# Fitting a nanobody to the helical face of YciF

A helical surface gives a binder little backbone to pair with, because most of its amide groups are already hydrogen-bonded within the helices. Recognition depends largely on side chains. The site considered here, on protein YciF from Verrucomicrobiota (possibly one domain of it), mixes nonpolar side chains with charged ones, and the problem was to cover the former without stripping water from the latter and leaving them unpaired.

Target sequence: MKLDTLQKLYTEELRDLYNAENQLLKALPKMAKAASSEELKNAFEKHLEQTKGHVERLEQVFEELGETRRVRHAVL

Starting nanobody (VHH, 117 residues): QVQLQESGGGLVQPGGSLRLSCAASGSISRLNFMGWYRQAPGKQREPVAISFGGGPIYYAEPVKGRFTISRDNAQNKVYLQMNSLKPEDTAVYYCWLFDVVTESQSWGQGTQVTVSS

A model of the two together, with the target as the first chain:
Amino acid sequence: MKLDTLQKLYTEELRDLYNAENQLLKALPKMAKAASSEELKNAFEKHLEQTKGHVERLEQVFEELGETRRVRHAVL
Amino acid sequence: QVQLQESGGGLVQPGGSLRLSCAASGSISRLNFMGWYRQAPGKQREPVAISFGGGPIYYAEPVKGRFTISRDNAQNKVYLQMNSLKPEDTAVYYCWLFDVVTESQSWGQGTQVTVSS
Repeated sequence: MKLDTLQKLYTEELRDLYNAENQLLKALPKMAKAASSEELKNAFEKHLEQTKGHVERLEQVFEELGETRRVRHAVL
Repeated sequence: QVQLQESGGGLVQPGGSLRLSCAASGSISRLNFMGWYRQAPGKQREPVAISFGGGPIYYAEPVKGRFTISRDNAQNKVYLQMNSLKPEDTAVYYCWLFDVVTESQSWGQGTQVTVSS
């Protein structure tokens, strides 16, 4: 398997995780709003904050992959 | 659709323990929440414990320190270990699943837990 093919598979796995975390971003506020108790609402809100952190880290990884490729082209 | 099957309910004395199990089958997204609700006679169904997979765990205040939820994500099973049971824990306990992708809820048929001396 070529190195470029491994990088594409790795990136696809990260995009799958990103999609899942974004689905949570959409669902968790709705569940918090619908929660029947303050304690359950707080649990959903805590999960939402963790999910936002996961999304930010994934976006940073994607940016680093893009910048790494751009730097290599610019050196040419 | 999703089917949920609870087991492990029964009659127990105060201070006793029970372990509930729930198996989910059917078309279930990998991104799902599982947990337990309960309904005592004449009361509304209320959440008891919810597992968000890799996220935080919710426990209702009356059960904290006495109940422990655990989950087998690979088999879509959820468990509730109930210790130091009290008469006020008497209820029908329902397994609950929320599919995050389809935004749908599923409920089991319920298992009776009766705590009496």

All structures and binding effects described here were inferred by computation, and none was observed experimentally. Residues are numbered sequentially along each chain, not by an antibody scheme. In each trial, a script made substitutions in the best binder so far, called the parent sequence, and only improvements were carried forward.

## CDR2 and its neighbouring loops

In trial 1, Pro56→Arg/Tyr58→Arg in CDR2 was computed to be negative for binding against the starting sequence. A rigid proline and an aromatic ring gave way to long, flexible, positively charged side chains. Neither sequence could be placed reliably on the target, so contacts could not explain the difference.

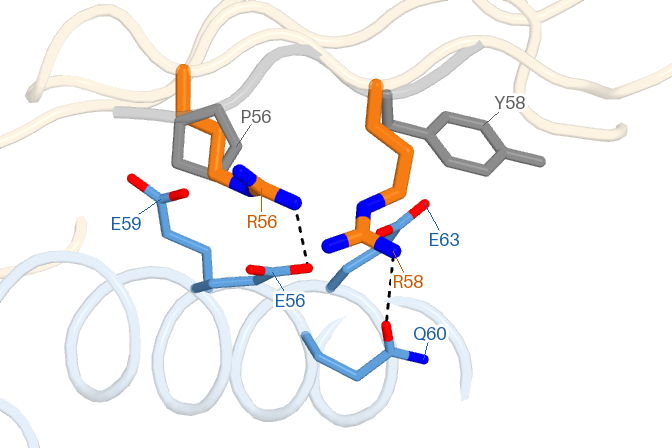
Pro56→Arg/Tyr58→Arg near target Glu56, Glu59, Gln60 and Glu63, with the old binder laid onto the new pose, old side chains in gray, new ones in orange and target residues in blue. In every panel, a dashed line is a polar contact in that particular model; the text goes by what most predictions agree on, which may be fewer bonds.

With Trp96→Lys in place in trial 2, the target was predicted to be engaged less well than by the parent sequence. The substitution exchanged a large ring at the base of CDR3 for a charged chain. The binder's placement was uncertain both before and after, leaving the cause open.

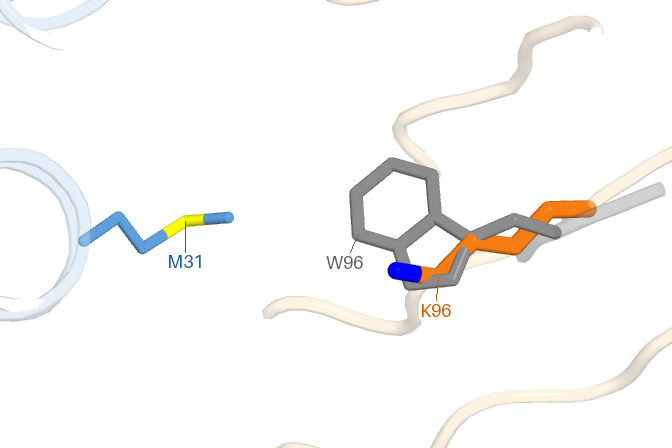
Trp96→Lys, shown with target Met31.

Leu31→Phe/Gly55→Tyr/Phe98→Val/Val101→Tyr, spanning all three CDRs in trial 3, seemed to leave predicted affinity intact. Unlike the parent sequence, this variant had a defined position, with its Phe31 against target Ala20 and Gln23 and its Val98 against target Met31. Neither new tyrosine found a lasting partner. A clearer pose did not amount to an improvement, and the substitutions were dropped.

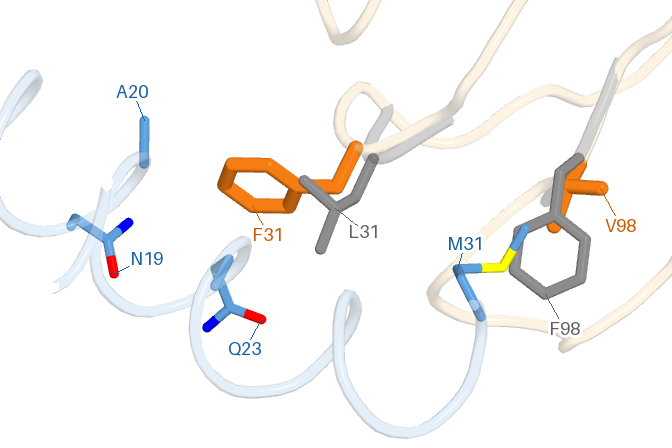
Leu31→Phe and Phe98→Val with target Asn19, Ala20, Gln23 and Met31, the old binder overlaid on the new pose.

With Gly55→Ile in trial 4, the modelled hold of the binder on the target tightened. The previously unplaced binder now had a pose in which Ile55 of CDR2 grazed target Leu24 and His47. So light a touch hardly explained the gain. Replacing flexible glycine with a branched residue may have restricted the loop to a useful shape, although tyrosine here, among other substitutions, had brought no net benefit. Ile55 entered the parent sequence.

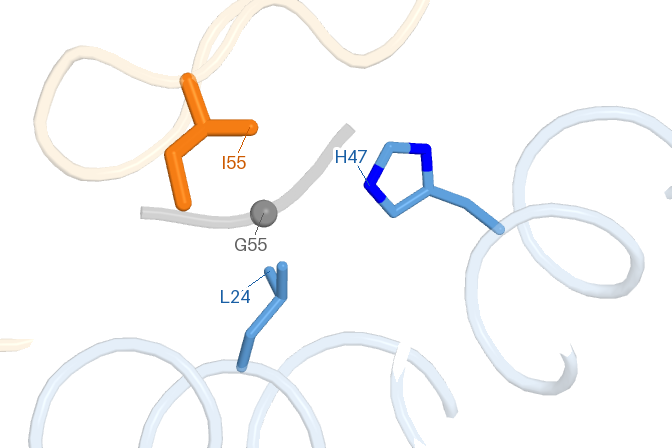
Gly55→Ile with target Leu24 and His47, the old binder overlaid on the new pose.

## The target's nonpolar centre and its edges

Following Ile57→Ala/Phe98→Tyr in trial 5, the target was expected to be bound less well than by the parent sequence. Ile57 in CDR2 had lain against target Leu24, Phe44 and His47, whereas the shorter alanine kept no stable contact. Phe98 in CDR3 had covered target Lys30, Met31 and Ala34, of which tyrosine retained only Met31.

The binder also shifted. Its Leu31, Phe33 and Phe52 picked up target Leu24, His47 and Phe44 respectively, while its Ile50 left target Leu40 and Phe44 and its Phe33 left target Ala27. Lost nonpolar bulk at position 57 was a plausible cause, but that substitution was not tested alone.

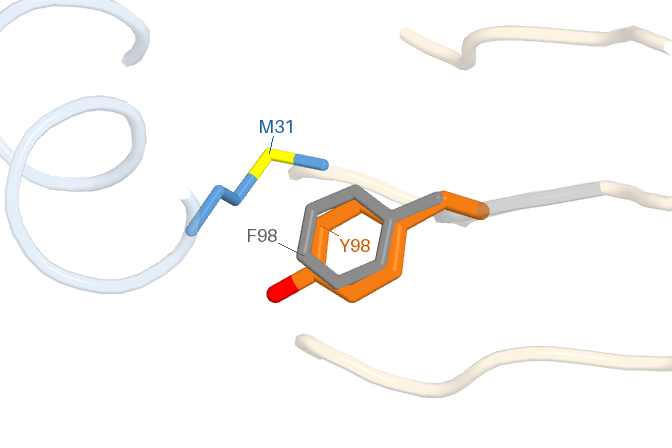
Phe98→Tyr with target Met31, the old binder overlaid on the new pose.

The Arg30→Ser variant of trial 6 showed essentially unchanged binding in the prediction. Neither side chain at this CDR1 position engaged the target consistently, which probably explained why the charge was dispensable in this pose. Binder Tyr58 lost its packing against target Glu39 at no evident cost. The parent sequence kept Arg30.

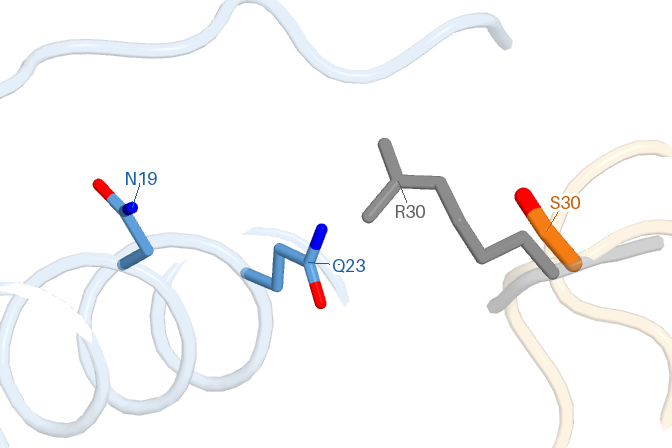
Arg30→Ser, shown with target Asn19 and Gln23.

In trial 7, Phe33→Ile was computed as negative for binding relative to the parent sequence. The CDR1 phenylalanine had rested on target Ala27, Leu28 and Met31, and with isoleucine the binder no longer had a dependable pose. Both residues are hydrophobic, so this patch appeared to need the reach or flat face of a ring as well.

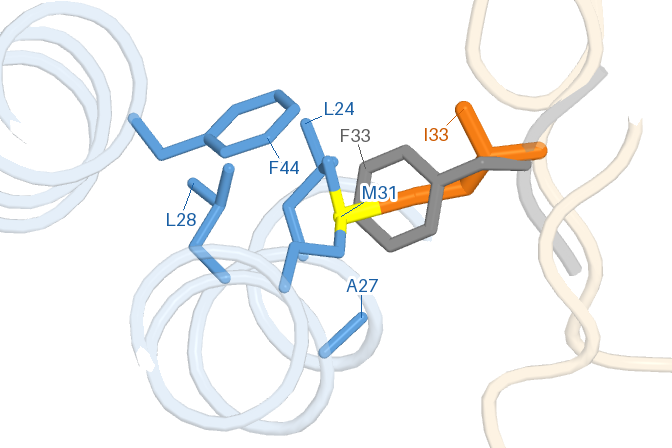
Phe33→Ile, shown with target Leu24, Ala27, Leu28, Met31 and Phe44.

With Phe33→Leu/Pro56→Phe in place in trial 8, modelled engagement was worse than with the parent sequence. Leucine kept target Met31 but gave up Ala27 and Leu28. In CDR2, where proline had only brushed target His47, Phe56 spread over target Leu24, Phe44 and His47. The pose moved, bringing binder Ile55 to target Glu21, taking binder Phe52 off target Ala27, and parting binder Ile57 from target Phe44 and His47. The new ring may simply have taken over surface that its neighbour already covered, though the two substitutions' effects could not be separated.

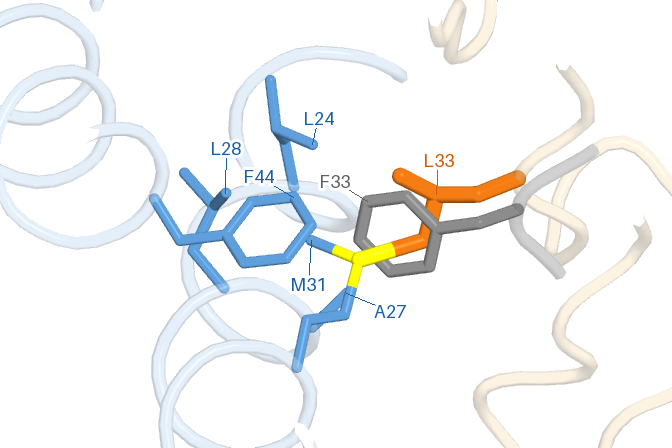
Phe33→Leu, shown with target Leu24, Ala27, Leu28, Met31 and Phe44.

Tyr58→Arg, in trial 9, seemed to diminish predicted affinity sharply. The CDR2 tyrosine had hydrogen-bonded to target Glu39 and lain across Glu39, Leu40 and Ala43. Arginine might look a natural partner for that glutamate, yet the variant could not be positioned with any certainty. An exposed charge pair competes with water, and the prospect of one probably could not make up for the ring's packing.

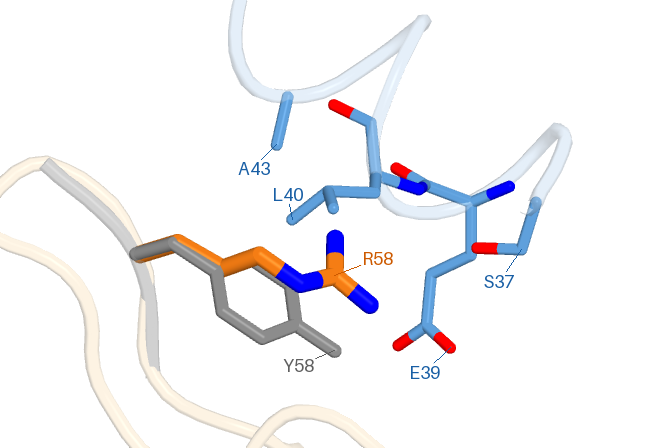
Tyr58→Arg with target Ser37, Glu39, Leu40 and Ala43, the variant overlaid on the earlier design's pose.

With Phe33→Tyr in trial 10, the binder's predicted grip tightened. Where phenylalanine had met target Ala27, Leu28 and Met31, tyrosine met Met31, Phe44 and His47 and formed a hydrogen bond to His47. It likely suited this spot by preserving the ring while offering a hydroxyl to a polar side chain among nonpolar ones.

As the binder resettled, its Leu31 reached target Ala20, its Phe52 traded target Gln23 for His47, and its Ile50 left target Leu40 and Phe44. Framework Glu61 of the binder came close to target Glu39, a potentially repulsive pairing. Tyr33 was carried forward.

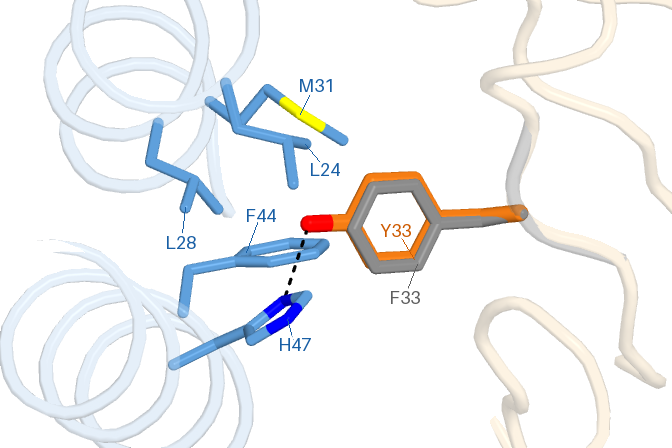
Phe33→Tyr with target Leu24, Leu28, Met31, Phe44 and His47, the old binder overlaid on the new pose.

## The flanks near target Glu39 and Ala20

Following Tyr58→Phe/Phe98→Tyr in trial 11, the target was expected to be bound better than by the parent sequence. Binder Phe58 lacked the hydroxyl that had bonded to target Glu39 but still covered Glu39, Leu40 and Ala43, and binder Glu61 gained a backbone hydrogen bond with that glutamate. In CDR3, Tyr98 sat against target Met31 just as phenylalanine had. The hydroxyl at position 58 thus appeared dispensable, although neither substitution could be credited individually. Both joined the parent sequence.

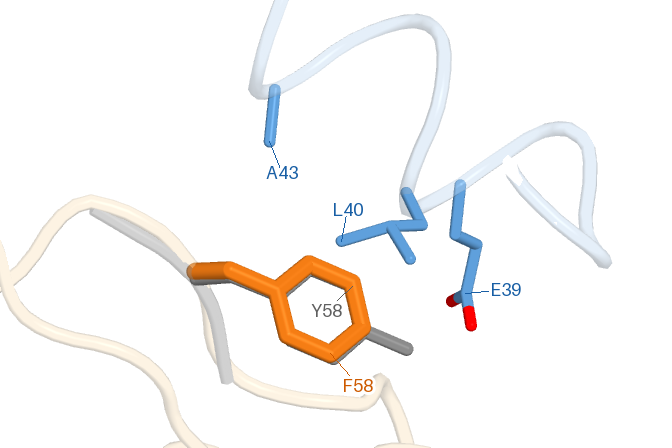
Tyr58→Phe, shown with target Glu39, Leu40 and Ala43.

The Leu31→Phe variant of trial 12 showed reduced binding in the model. The CDR1 leucine had touched target Ala20 and Gln23, while phenylalanine touched only Ala20. In this setting the larger, stiffer side chain apparently fitted the helix less closely.

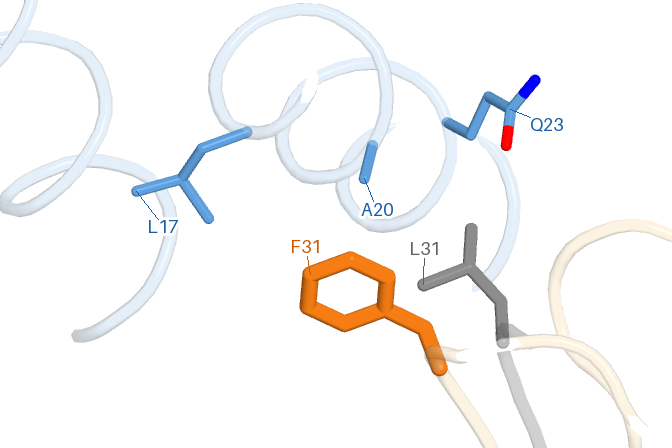
Leu31→Phe, shown with target Leu17, Ala20 and Gln23.

In trial 13, Phe58→Ile was computed to be strongly negative for binding compared with the parent sequence. Isoleucine met the same target residues, Glu39, Leu40 and Ala43, so the identity of the partners did not account for the loss. A flat ring may cover this surface more closely than a branched chain, which would also fit the tolerance of tyrosine and the poor result with arginine.

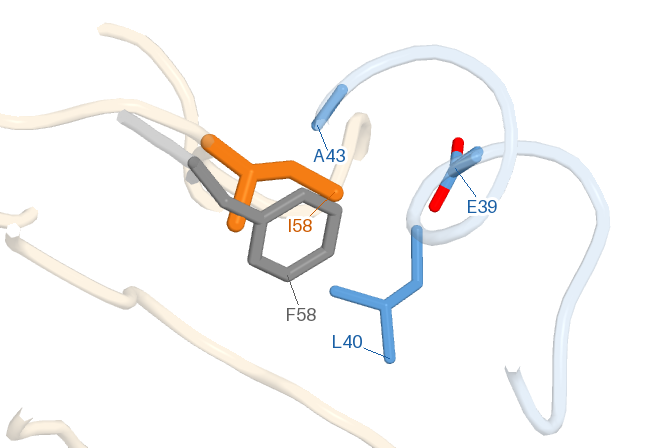
Phe58→Ile, shown with target Glu39, Leu40 and Ala43.

With Leu31→Phe/Phe52→Tyr in place in trial 14, the target was predicted to be engaged more weakly than by the parent sequence. Binder position 31 kept target Ala20 and exchanged Gln23 for Leu17. In CDR2, Tyr52 retained phenylalanine's contacts with target Leu24 and His47 without adding a hydrogen bond. Binder Arg30 gained a salt bridge to target Glu13, and binder Val100 reached target Gln23. These additional contacts gave no obvious reason for the decline.

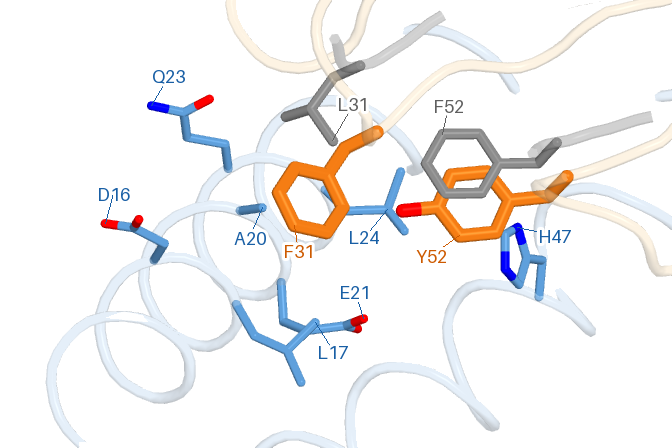
Phe52→Tyr and Leu31→Phe, shown with target Asp16, Leu17, Ala20, Glu21, Gln23, Leu24 and His47.

Gln105→Glu, in trial 15, seemed to leave computed affinity about where it was. This position late in CDR3 made no persistent contact in either form, so the new charge presumably stayed in water. Binder Ile50 regained target Leu40 without clear benefit, and the substitution was not retained.

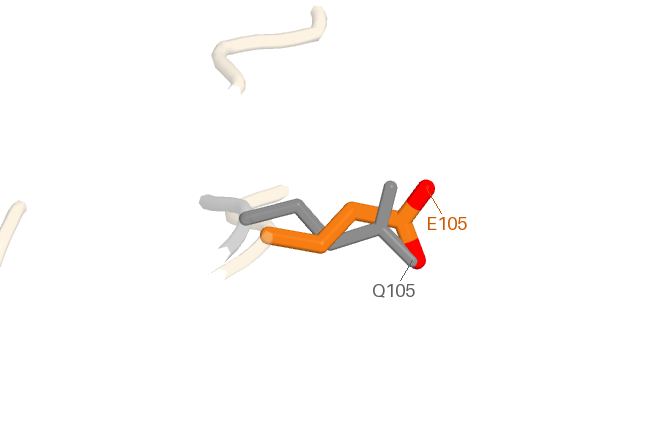
Gln105→Glu, with no target residue close enough to be drawn.

With Phe52→Tyr/Phe58→Gln in trial 16, the modelled hold on the target loosened. Binder position 52 again stayed on target Leu24 and His47. Gln58 hydrogen-bonded to the backbone of target Glu39 and Ala43 and leaned on Asn42 and Ala43, but lost the ring's contact with Leu40. Binder Pro47 also left target Leu40, binder Ile57 moved from target Phe44 to Ala43 and His47, and binder Glu61 lost its backbone hydrogen bond. The new polar bonds may not have repaid the lost nonpolar cover, though Tyr52 could have contributed.

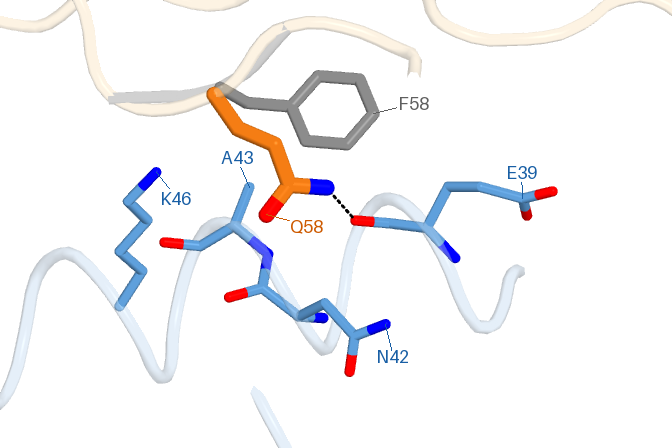
Phe58→Gln with target Glu39, Asn42, Ala43 and Lys46, the old binder overlaid on the new pose.

## CDR3 and the adjoining loops

Following Ile28→Thr/Leu31→Phe/Phe52→Tyr/Val100→Tyr in trial 17, the target was expected to be bound more tightly than by the parent sequence. In CDR3, Val100 had touched only target Leu24, whereas Tyr100 lay along Gln23, Leu24 and Ala27 and hydrogen-bonded to the backbone of Ala20. Binder position 31 went from target Ala20 and Gln23 to Asp16, Leu17 and Ala20. Binder Tyr52 kept target Leu24 and His47, binder Ile57 gained His47, and position 28 in CDR1 had no regular partner before or after.

Phe31 and Tyr52 together had been unfavourable in trial 14, so the reversal depended on Thr28, Tyr100 or both. One reading was that Tyr100 covered the surface around target Gln23 that position 31 vacated, but no variant isolated it. All four substitutions were carried forward.

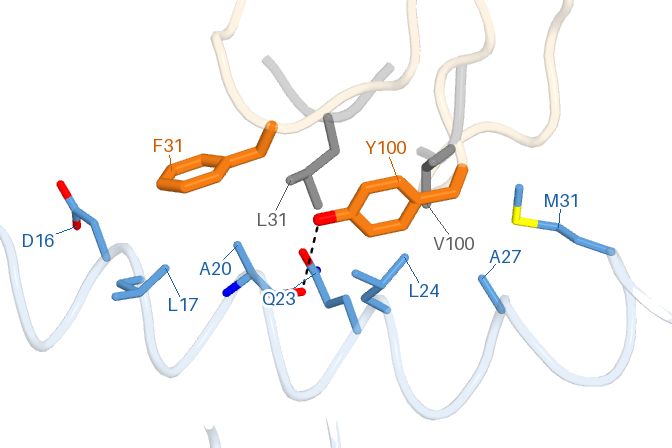
Val100→Tyr and Leu31→Phe, shown with target Asp16, Leu17, Ala20, Gln23, Leu24, Ala27 and Met31.

The Thr102→Asn variant of trial 18 showed much the same predicted binding as the parent sequence. One small polar CDR3 residue replaced another, and neither settled against the target, consistent with a position outside the interface. Thr102 stayed.

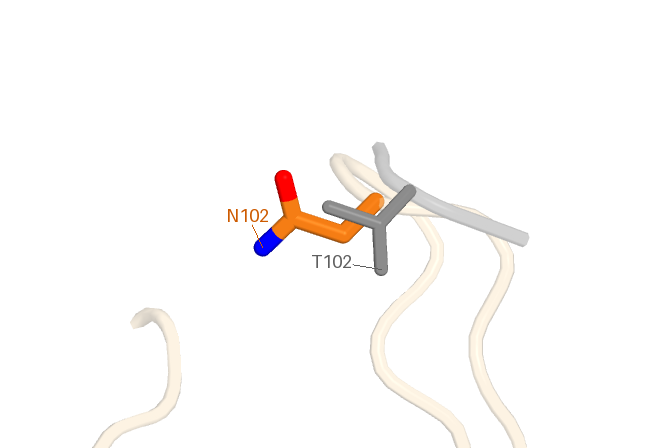
Thr102→Asn, with no target residue near enough to appear.

In trial 19, Asp99→Leu was computed to be flat for binding against the parent sequence. Although this CDR3 position lay between two contacting tyrosines, neither aspartate nor leucine made lasting contact. The added hydrophobic surface probably had nothing on the target to cover, and Asp99 was kept.

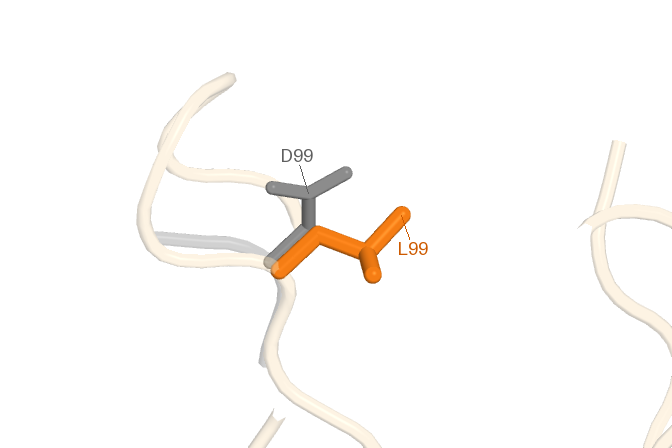
Asp99→Leu, with no target residue within drawing range.

## The assembled interface

The best design overall came from trial 17 and was predicted to bind far better than the starting nanobody, with a confidently modelled interface. It carried Ile28→Thr/Leu31→Phe/Phe33→Tyr/Phe52→Tyr/Gly55→Ile/Tyr58→Phe/Phe98→Tyr/Val100→Tyr.

Final sequence: QVQLQESGGGLVQPGGSLRLSCAASGSTSRFNYMGWYRQAPGKQREPVAISYGGIPIFYAEPVKGRFTISRDNAQNKVYLQMNSLKPEDTAVYYCWLYDYVTESQSWGQGTQVTVSS

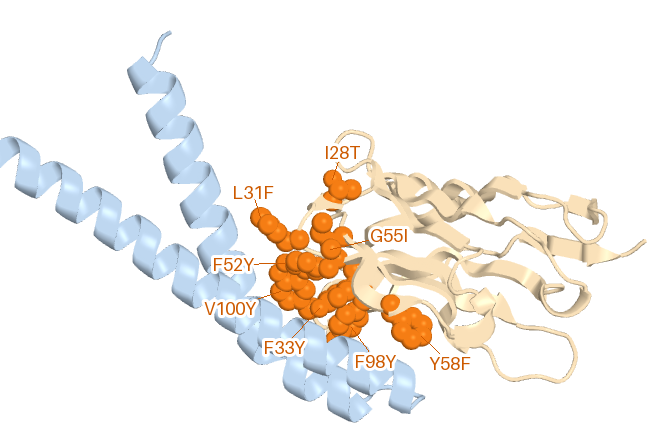
The whole final complex, with the target in pale blue, the binder in pale orange and side chains that differ from the start as orange spheres.

## What this face of YciF wants from a binder

The predictions favoured aromatic rings spread over the target's helices. The clearest preferences were for tyrosine at binder position 33, covering target Leu24, Met31 and Phe44 while hydrogen-bonding to His47, and for a ring at binder position 58, over target Glu39, Leu40 and Ala43. Isoleucine was preferred to glycine at binder position 55, despite little direct contact.

Other preferences rested on combined substitutions. The favoured binder placed nonpolar Ile57 on target Phe44 and His47, a ring at position 52 on target Leu24 and His47, another at 98 on target Met31, and Tyr100 along the target helix from Ala20 to Ala27. Its Phe31, unfavourable alone, was accepted only in combination. At the rim, binder Arg30 and Glu103 formed salt bridges with target Glu13 and Lys30 respectively, though their value was never isolated.

The predictions argued against aliphatic replacements for the rings at binder positions 33 and 58, against arginine at 58 despite the nearby target glutamate, and, less directly, against glutamine at 58 or alanine at 57. Substitutions at binder positions 99, 102 and 105, which lacked target partners, made little difference. Overall, the models favoured hydrogen bonds that came with ring packing over those that replaced it.